# A minibinder on the surface of (S)-2-hydroxy-acid oxidase

The surface covered by the binder combined an arginine-rich helical stretch, a neighboring threonine and tryptophan, a loop histidine and several acidic side chains. It belonged to (S)-2-hydroxy-acid oxidase from *Sphingopyxis macrogoltabida*, and the sequence used may represent one domain of that protein. The binder had 63 residues in three helices.

Target sequence: MKGRPPSWNPFAGLYPHTWTEVIEFGSKGRLGMPAAVRRRLTWFESATAQGLLATLEPNGRAKLDAWEDHGNEVVQLVRKAIDAASSGKSDMALAALDRYLHISVEDNGRLVAPSNMVSHLDPTGTGKARVVVRDDELWLWSEIKWEAERKDRLALLHRQ

Starting binder: SDWFRADYADFTPEERAEALQQKRSLLALQQRRLAAVGDPDSPRAQEIRRRIAYIRAVIAFLQ

Folding the sequences together gives this model.
């Protein structure tokens, strides 16, 4: 090899299971997962059959899991929350429905994000989200929140 | 067919070697996770074994 390849990164061996990039919402909440993202997940290809579980988390984040692996557990958790609210406290049931979503995956690998997930990830309407793969886990972030967290991490390093 | 075959079809030898190293590292991670699961018949252990099987298929293709 005449020289180092353009993508050469001497730190890559320290973080071998991490990938991040910005992605754009298509029409009606569609999100295309780039090949670089799909290649880094051992489970994404099989997830097209049953879809994904999205768990909405604070700070504009959403964790994505294969429905096959996690969906039944979440259905039972939501059922318990609804049953516990049977005494007239429907707020717990609504909170569970707001947090846990089933996401369909189209044949082309695009996710179909419901409107409340889009609002959670892109509250200001930039049309963008941040995808993060780490250790075989898939996360989506609000790009604004991702950048705020990055700035905070950099500020921490400057204080050391 | 397995879509990873199409995704890797145009990789250079250097890109294949990097991908192979990454998959072997990911295999080691999942093997450690499996060893940490207390019940080998649990849903969690079954999930990890499916991931390991997928990684091994990708490694076999990249070799």
């Amino acid at each position: 090899m005449k020289g180092r390849p353009p993508s050469w990164n001497p730190f890559a061996g320290l973080y071998p299971h991490t990938w991040t990039e910005v992605i754009e919402f298509g029409s009606k909440g569609r999100l295309g997962m780039p090949a670089a993202v799909r290649r880094r997940l051992t489970w994404f290809e099989s997830a097209t059959a049953q879809g994904l579980l999205a768990t909405l988390e604070p700070n504009g984040r959403a964790k994505l899991d294969a429905w096959e692996d996690h969906g039944n557990e979440v259905v039972q958790l939501v059922r318990k929350a609804i049953d516990a609210a049977s005494s007239g406290k429907s707020d717990m049931a609504l909170a569970a429905l707001d947090r846990y979503l089933h996401i369909s995956v189209e044949d082309n690998g695009r996710l179909v994000a419901p409107s409340n997930m889009v609002s959670h990830l892109d509250p200001t309407g930039t049309g963008k989200a941040r995808v993060v793969v780490r250790d075989d886990e898939l996360w989506l972030w609000s790009e604004i929140k991702w950048e705020a967290e990055r700035k905070d991490r950099l500020a921490l390093l400057h204080r050391q | 067919s397995d879509w990873f075959r199409a995704d890797y079809a145009d990789f250079t030898p250097e890109e294949r070697a990097e991908a192979l190293q990454q998959k072997r590292s990911l295999l080691a991670l999942q093997q450690r996770r499996l060893a940490a699961v207390g019940d080998p018949d649990s849903p969690r252990a079954q999930e990890i074994r499916r991931r390991i099987a997928y990684i091994r298929a990708v490694i076999a293709f990249l070799q």

Structures and effects on binding were all assessed by computer modelling, not measured. Each variant was made from the best binder so far, called the parent, and compared with it.

## The charged sites and the histidine loop

The edit p.Arg50His replaced a helix 3 arginine that formed a salt bridge with target Asp69. Predicted affinity decreased sharply, and the binder could not be placed reliably. Histidine, shorter and mostly neutral, probably could not sustain the charge pair.

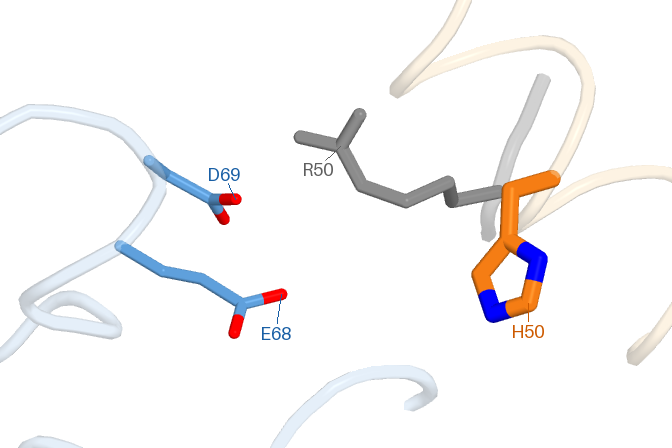
The p.Arg50His edit, with the old side chain in gray, the new one in orange, and target Glu68 and Asp69 in blue. Each close-up shows one of several predicted models, with close polar atoms joined by dashes; a bond that most other predictions lack is treated as absent in the text.

In helix 2, p.Lys23Glu changed a lysine that hydrogen-bonded to the backbone of target Arg39. A large decrease in predicted affinity followed, with no dependable binding geometry. A likely reason was that glutamate cannot donate a hydrogen bond to a backbone carbonyl.

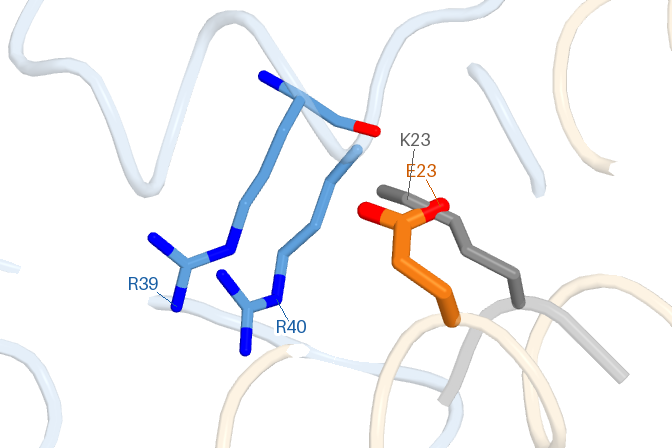
The p.Lys23Glu edit beside target Arg39 and Arg40.

Further along that helix, p.Leu29Ile altered a leucine resting against target His17 and Asp135. Predicted affinity fell steeply. The modelled complex was too uncertain to show why, although branching next to the backbone may have suited the helix or the contact poorly.

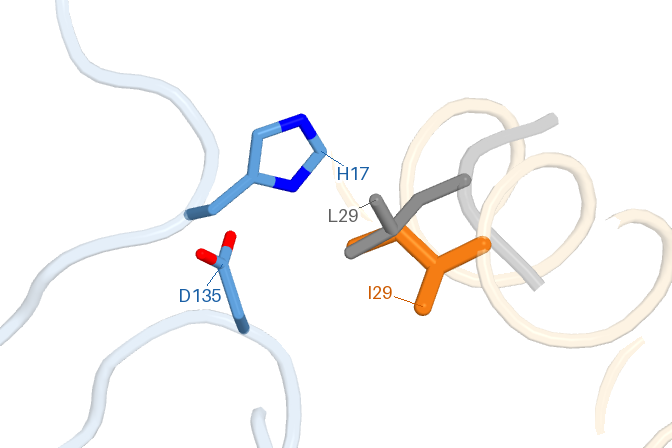
The p.Leu29Ile edit with target His17 and Asp135.

The variant p.Arg51His changed a helix 3 arginine that lay against target Thr42, Trp43 and Asp136, holding the aspartate by a salt bridge and a hydrogen bond to its backbone. Predicted affinity was much lower, and no clear arrangement emerged. Histidine presumably lacked the reach and charge for these combined roles.

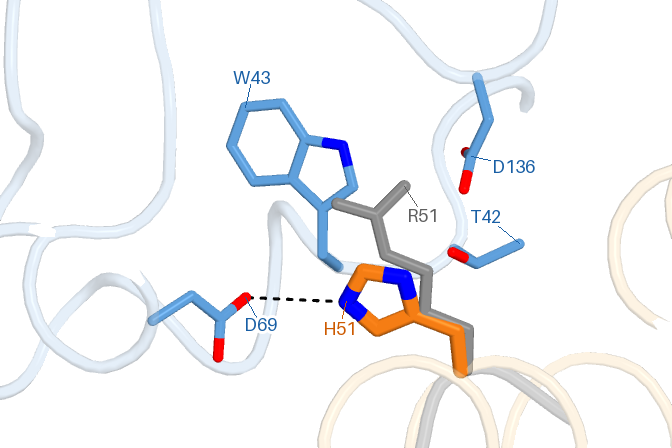
The p.Arg51His edit among target Thr42, Trp43, Asp69 and Asp136.

With p.Leu29Val, a smaller side chain replaced the leucine touching target His17 and Asp135. The result was a large loss of predicted affinity and an uncertain placement. Valine shares isoleucine's β-branching, which suggested that leucine's shape mattered beyond its hydrophobicity.

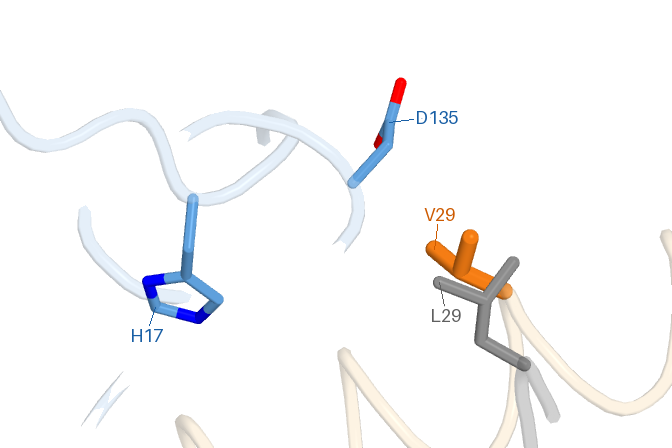
The p.Leu29Val edit with target His17 and Asp135.

## Around target Asp136 and Thr42

The helix 2 edit p.Gln30His replaced a glutamine that hydrogen-bonded to target Asp136. Predicted affinity increased, and the variant became the parent. Histidine kept the hydrogen bond and also settled against the aspartate, so its compact ring probably added contact without sacrificing the polar interaction.

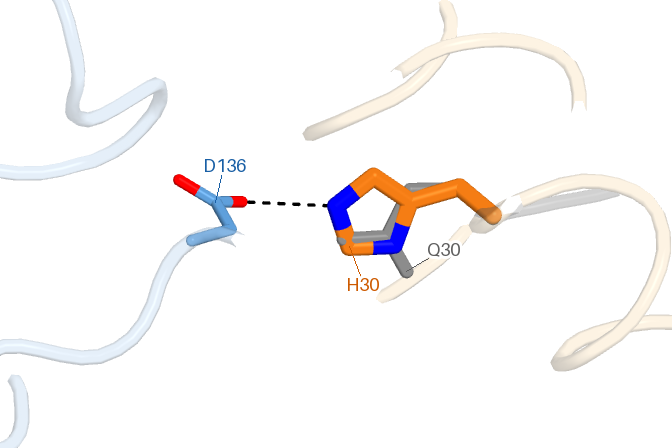
The p.Gln30His edit next to target Asp136.

In p.Ser25Ala + p.Arg51Lys + p.Tyr54Phe, the original serine touched target Pro16 and His17 and hydrogen-bonded to the latter. The arginine spanned target Thr42, Trp43 and Asp136, and the tyrosine leaned on Thr42. Together the edits greatly decreased predicted affinity. Binder Ala25 made no persistent contact, Lys51 kept the salt bridge but lost the backbone bond and close fit to target Asp136, and the phenylalanine still met Thr42. Helix 1 also lost contacts with target Arg38, Phe44 and Glu45. The missing hydrogen bonds were plausible causes, but no edit was isolated.

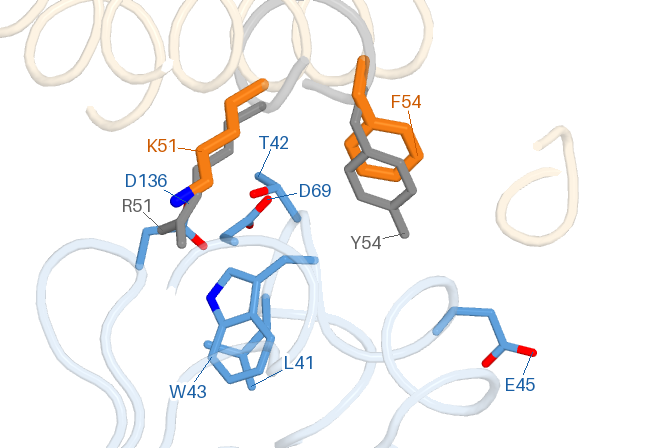
The p.Arg51Lys + p.Tyr54Phe edits with target Leu41, Thr42, Trp43, Glu45, Asp69 and Asp136.

The single edit p.Arg51Tyr put an aromatic ring where arginine met target Thr42, Trp43 and Asp136. Predicted affinity dropped far below the parent's, leaving no trustworthy structure of the complex. A rigid, neutral ring was probably a poor substitute for a flexible cation beside the aspartate.

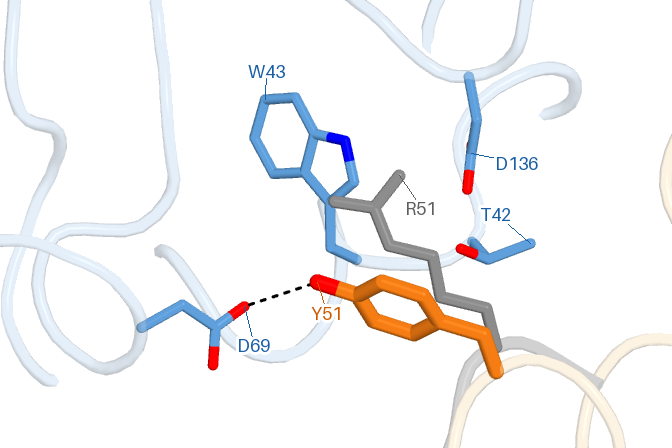
The p.Arg51Tyr edit among target Thr42, Trp43, Asp69 and Asp136.

Next, p.His30Tyr exchanged the histidine that touched and hydrogen-bonded to target Asp136. This brought a steep decrease in predicted affinity, and the binder's position became uncertain. Tyrosine may have been too long for a site that accommodated glutamine and histidine.

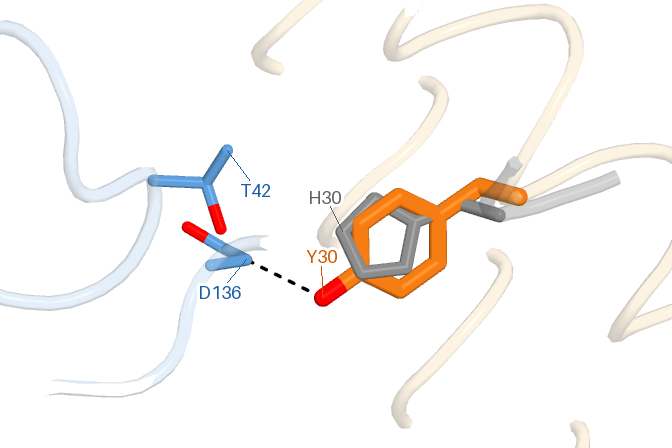
The p.His30Tyr edit near target Thr42 and Asp136.

## The arginine-rich stretch

The helix 2 edit p.Gln22Glu changed a glutamine that only grazed target Pro16, His17 and Arg40. Predicted affinity rose, and the edit was carried forward. The glutamate formed a salt bridge with target Arg40, suggesting that negative charge suited this basic patch.

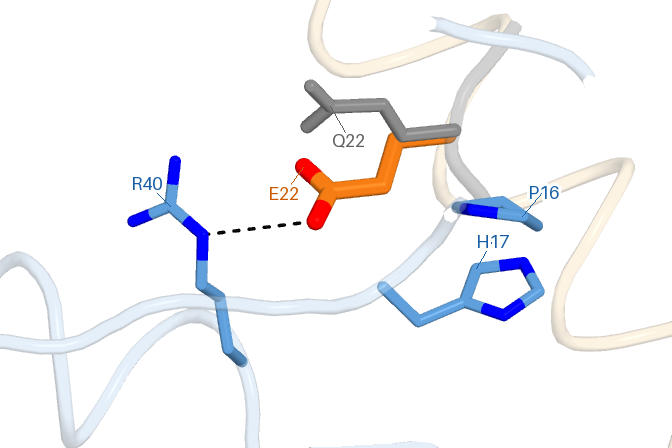
The p.Gln22Glu edit with target Pro16, His17 and Arg40.

The variant p.Asp7Val + p.Glu15Tyr + p.Tyr54His altered all three helices. The aspartate had touched target Ala35 and Arg39 and paired with Arg38, the glutamate had met target Arg4, and the tyrosine had rested on target Thr42. Predicted affinity decreased greatly. The new Tyr15 lay along target Gly3 to Pro6 and hydrogen-bonded to Arg39, while binder His54 still touched the threonine. However, binder Val7 retained only the Arg39 contact, and binder Trp3 lost target Phe44 and Thr48. These helix 1 losses may have outweighed the added contacts, though the edits' effects could not be separated.

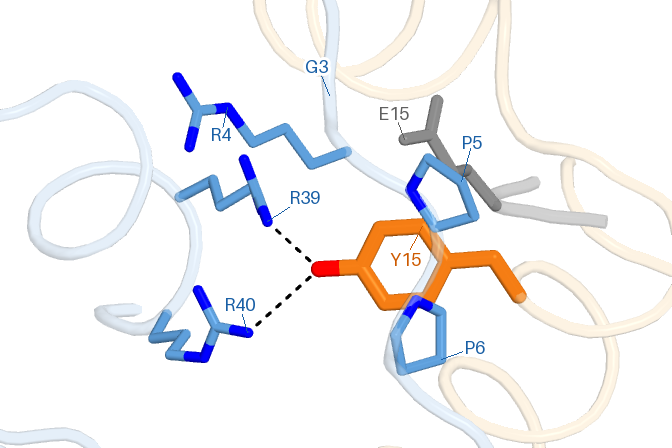
The p.Glu15Tyr edit with target Gly3, Arg4, Pro5, Pro6, Arg39 and Arg40.

In helix 1, p.Tyr8Leu removed a ring that lay against target Arg39. Predicted affinity decreased. Leucine scarcely reached that arginine, binder Asp7 also lost contact with it, and binder Ser25 lost its hydrogen bond to target His17. The broad aromatic face probably supported the arginine better.

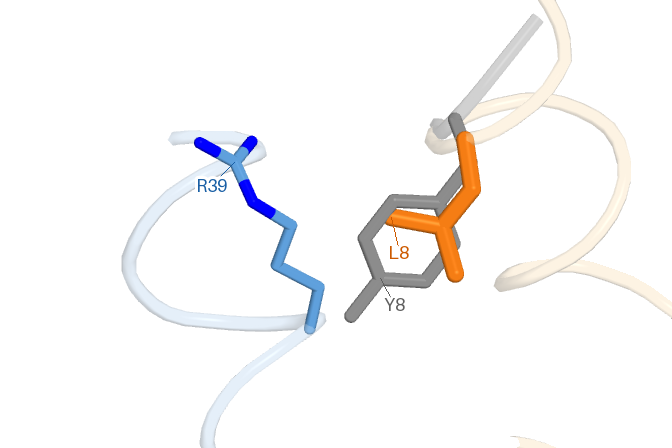
The p.Tyr8Leu edit beside target Arg39.

Also in helix 1, p.Asp2Lys + p.Phe4Tyr + p.Ala6Arg replaced an aspartate and a phenylalanine that brushed target Glu45, and an alanine with no lasting contact. An increase in predicted affinity made this the new parent. Binder Lys2 and Tyr4 remained marginal to the interface, and Arg6 sat near the like charge of target Arg38. Elsewhere, binder Trp3 gained contact with target Asp107 and a hydrogen bond to its backbone, while binder Glu22 lost its salt bridge. The edited residues' own contacts did not explain the gain, which may have reflected better seating of the tryptophan.

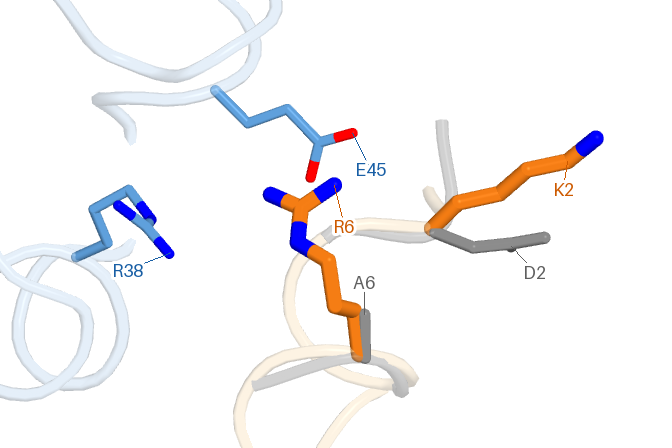
The p.Asp2Lys + p.Ala6Arg edits with target Arg38 and Glu45.

## The central aspartates and the periphery

The edit p.Arg51Gln replaced an arginine that now paired with both target Asp69 and Asp136 while still touching Thr42 and Trp43. Predicted affinity fell sharply. Glutamine kept only the threonine contact, and binder Trp3 lost its hold on target Asp107. A shorter, neutral side chain apparently could not link the acidic sites.

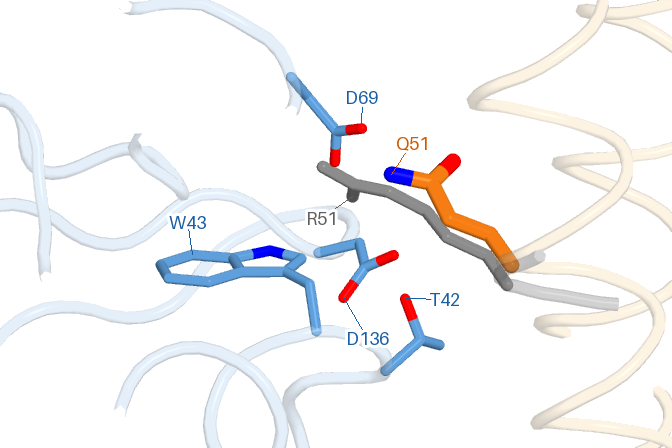
The p.Arg51Gln edit among target Thr42, Trp43, Asp69 and Asp136.

In p.Ser1Met + p.Thr12Asn + p.Lys23Gln, the serine had skimmed target Glu45, the loop threonine had no stable partner, and the lysine had bonded to the backbone of target Arg39. Predicted affinity was essentially unchanged, so the parent stayed. Binder Met1 and Asn12 remained peripheral, Gln23 preserved the backbone bond, and Glu22 regained its salt bridge. Position 23 therefore seemed to need a hydrogen-bond donor more than a positive charge.

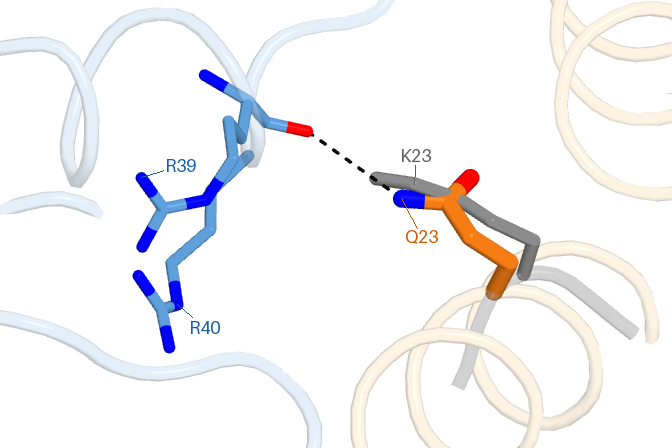
The p.Lys23Gln edit beside target Arg39 and Arg40.

The variant p.Ser1Met + p.Gln21Arg + p.Ala60Glu changed the same serine near target Glu45, plus residues in helices 2 and 3 that made no regular target contact. Predicted affinity held about level, and the edits were not kept. Methionine only brushed the glutamate and the other new residues found no steady partner, which probably explained the lack of effect.

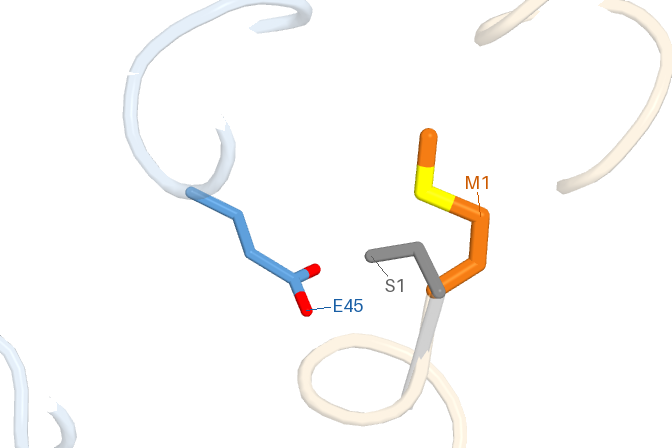
The p.Ser1Met edit near target Glu45.

## The interface as a whole

The best design carried p.Asp2Lys + p.Phe4Tyr + p.Ala6Arg + p.Gln22Glu + p.Gln30His. Its predicted affinity was far above that of the starting binder, and its interface was modelled with confidence.

Final binder: SKWYRRDYADFTPEERAEALQEKRSLLALHQRRLAAVGDPDSPRAQEIRRRIAYIRAVIAFLQ

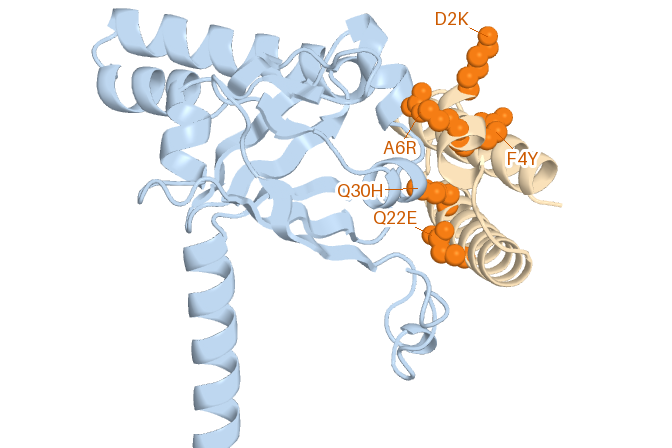
The final complex, with the target in pale blue, the binder in pale orange, and side chains that differ from the start as orange spheres.

The predictions favored arginine at binder position 51, lying across target Thr42 and Trp43 and reaching Asp69 and Asp136, with another arginine at position 50 facing target Glu68 and Asp69. On helix 2, they favored leucine at 29 against target His17 and Asp135, histidine at 30 against target Asp136, and a hydrogen-bond donor at 23 for the backbone of target Arg39. Glutamate was preferred to glutamine at 22, although its salt bridge came and went.

On helix 1, tyrosine was preferred to leucine at position 8, beside target Arg39. Binder Trp3, Asp7, Ser25 and Tyr54 also contributed contacts, but none was edited alone. Combined edits at the peripheral positions 1, 12, 21 and 60 made little difference.

The changes to avoid, according to the predictions, were shorter or neutral replacements for the arginines at 50 and 51, β-branched residues at 29, a ring as large as tyrosine at 30, and an acid at 23.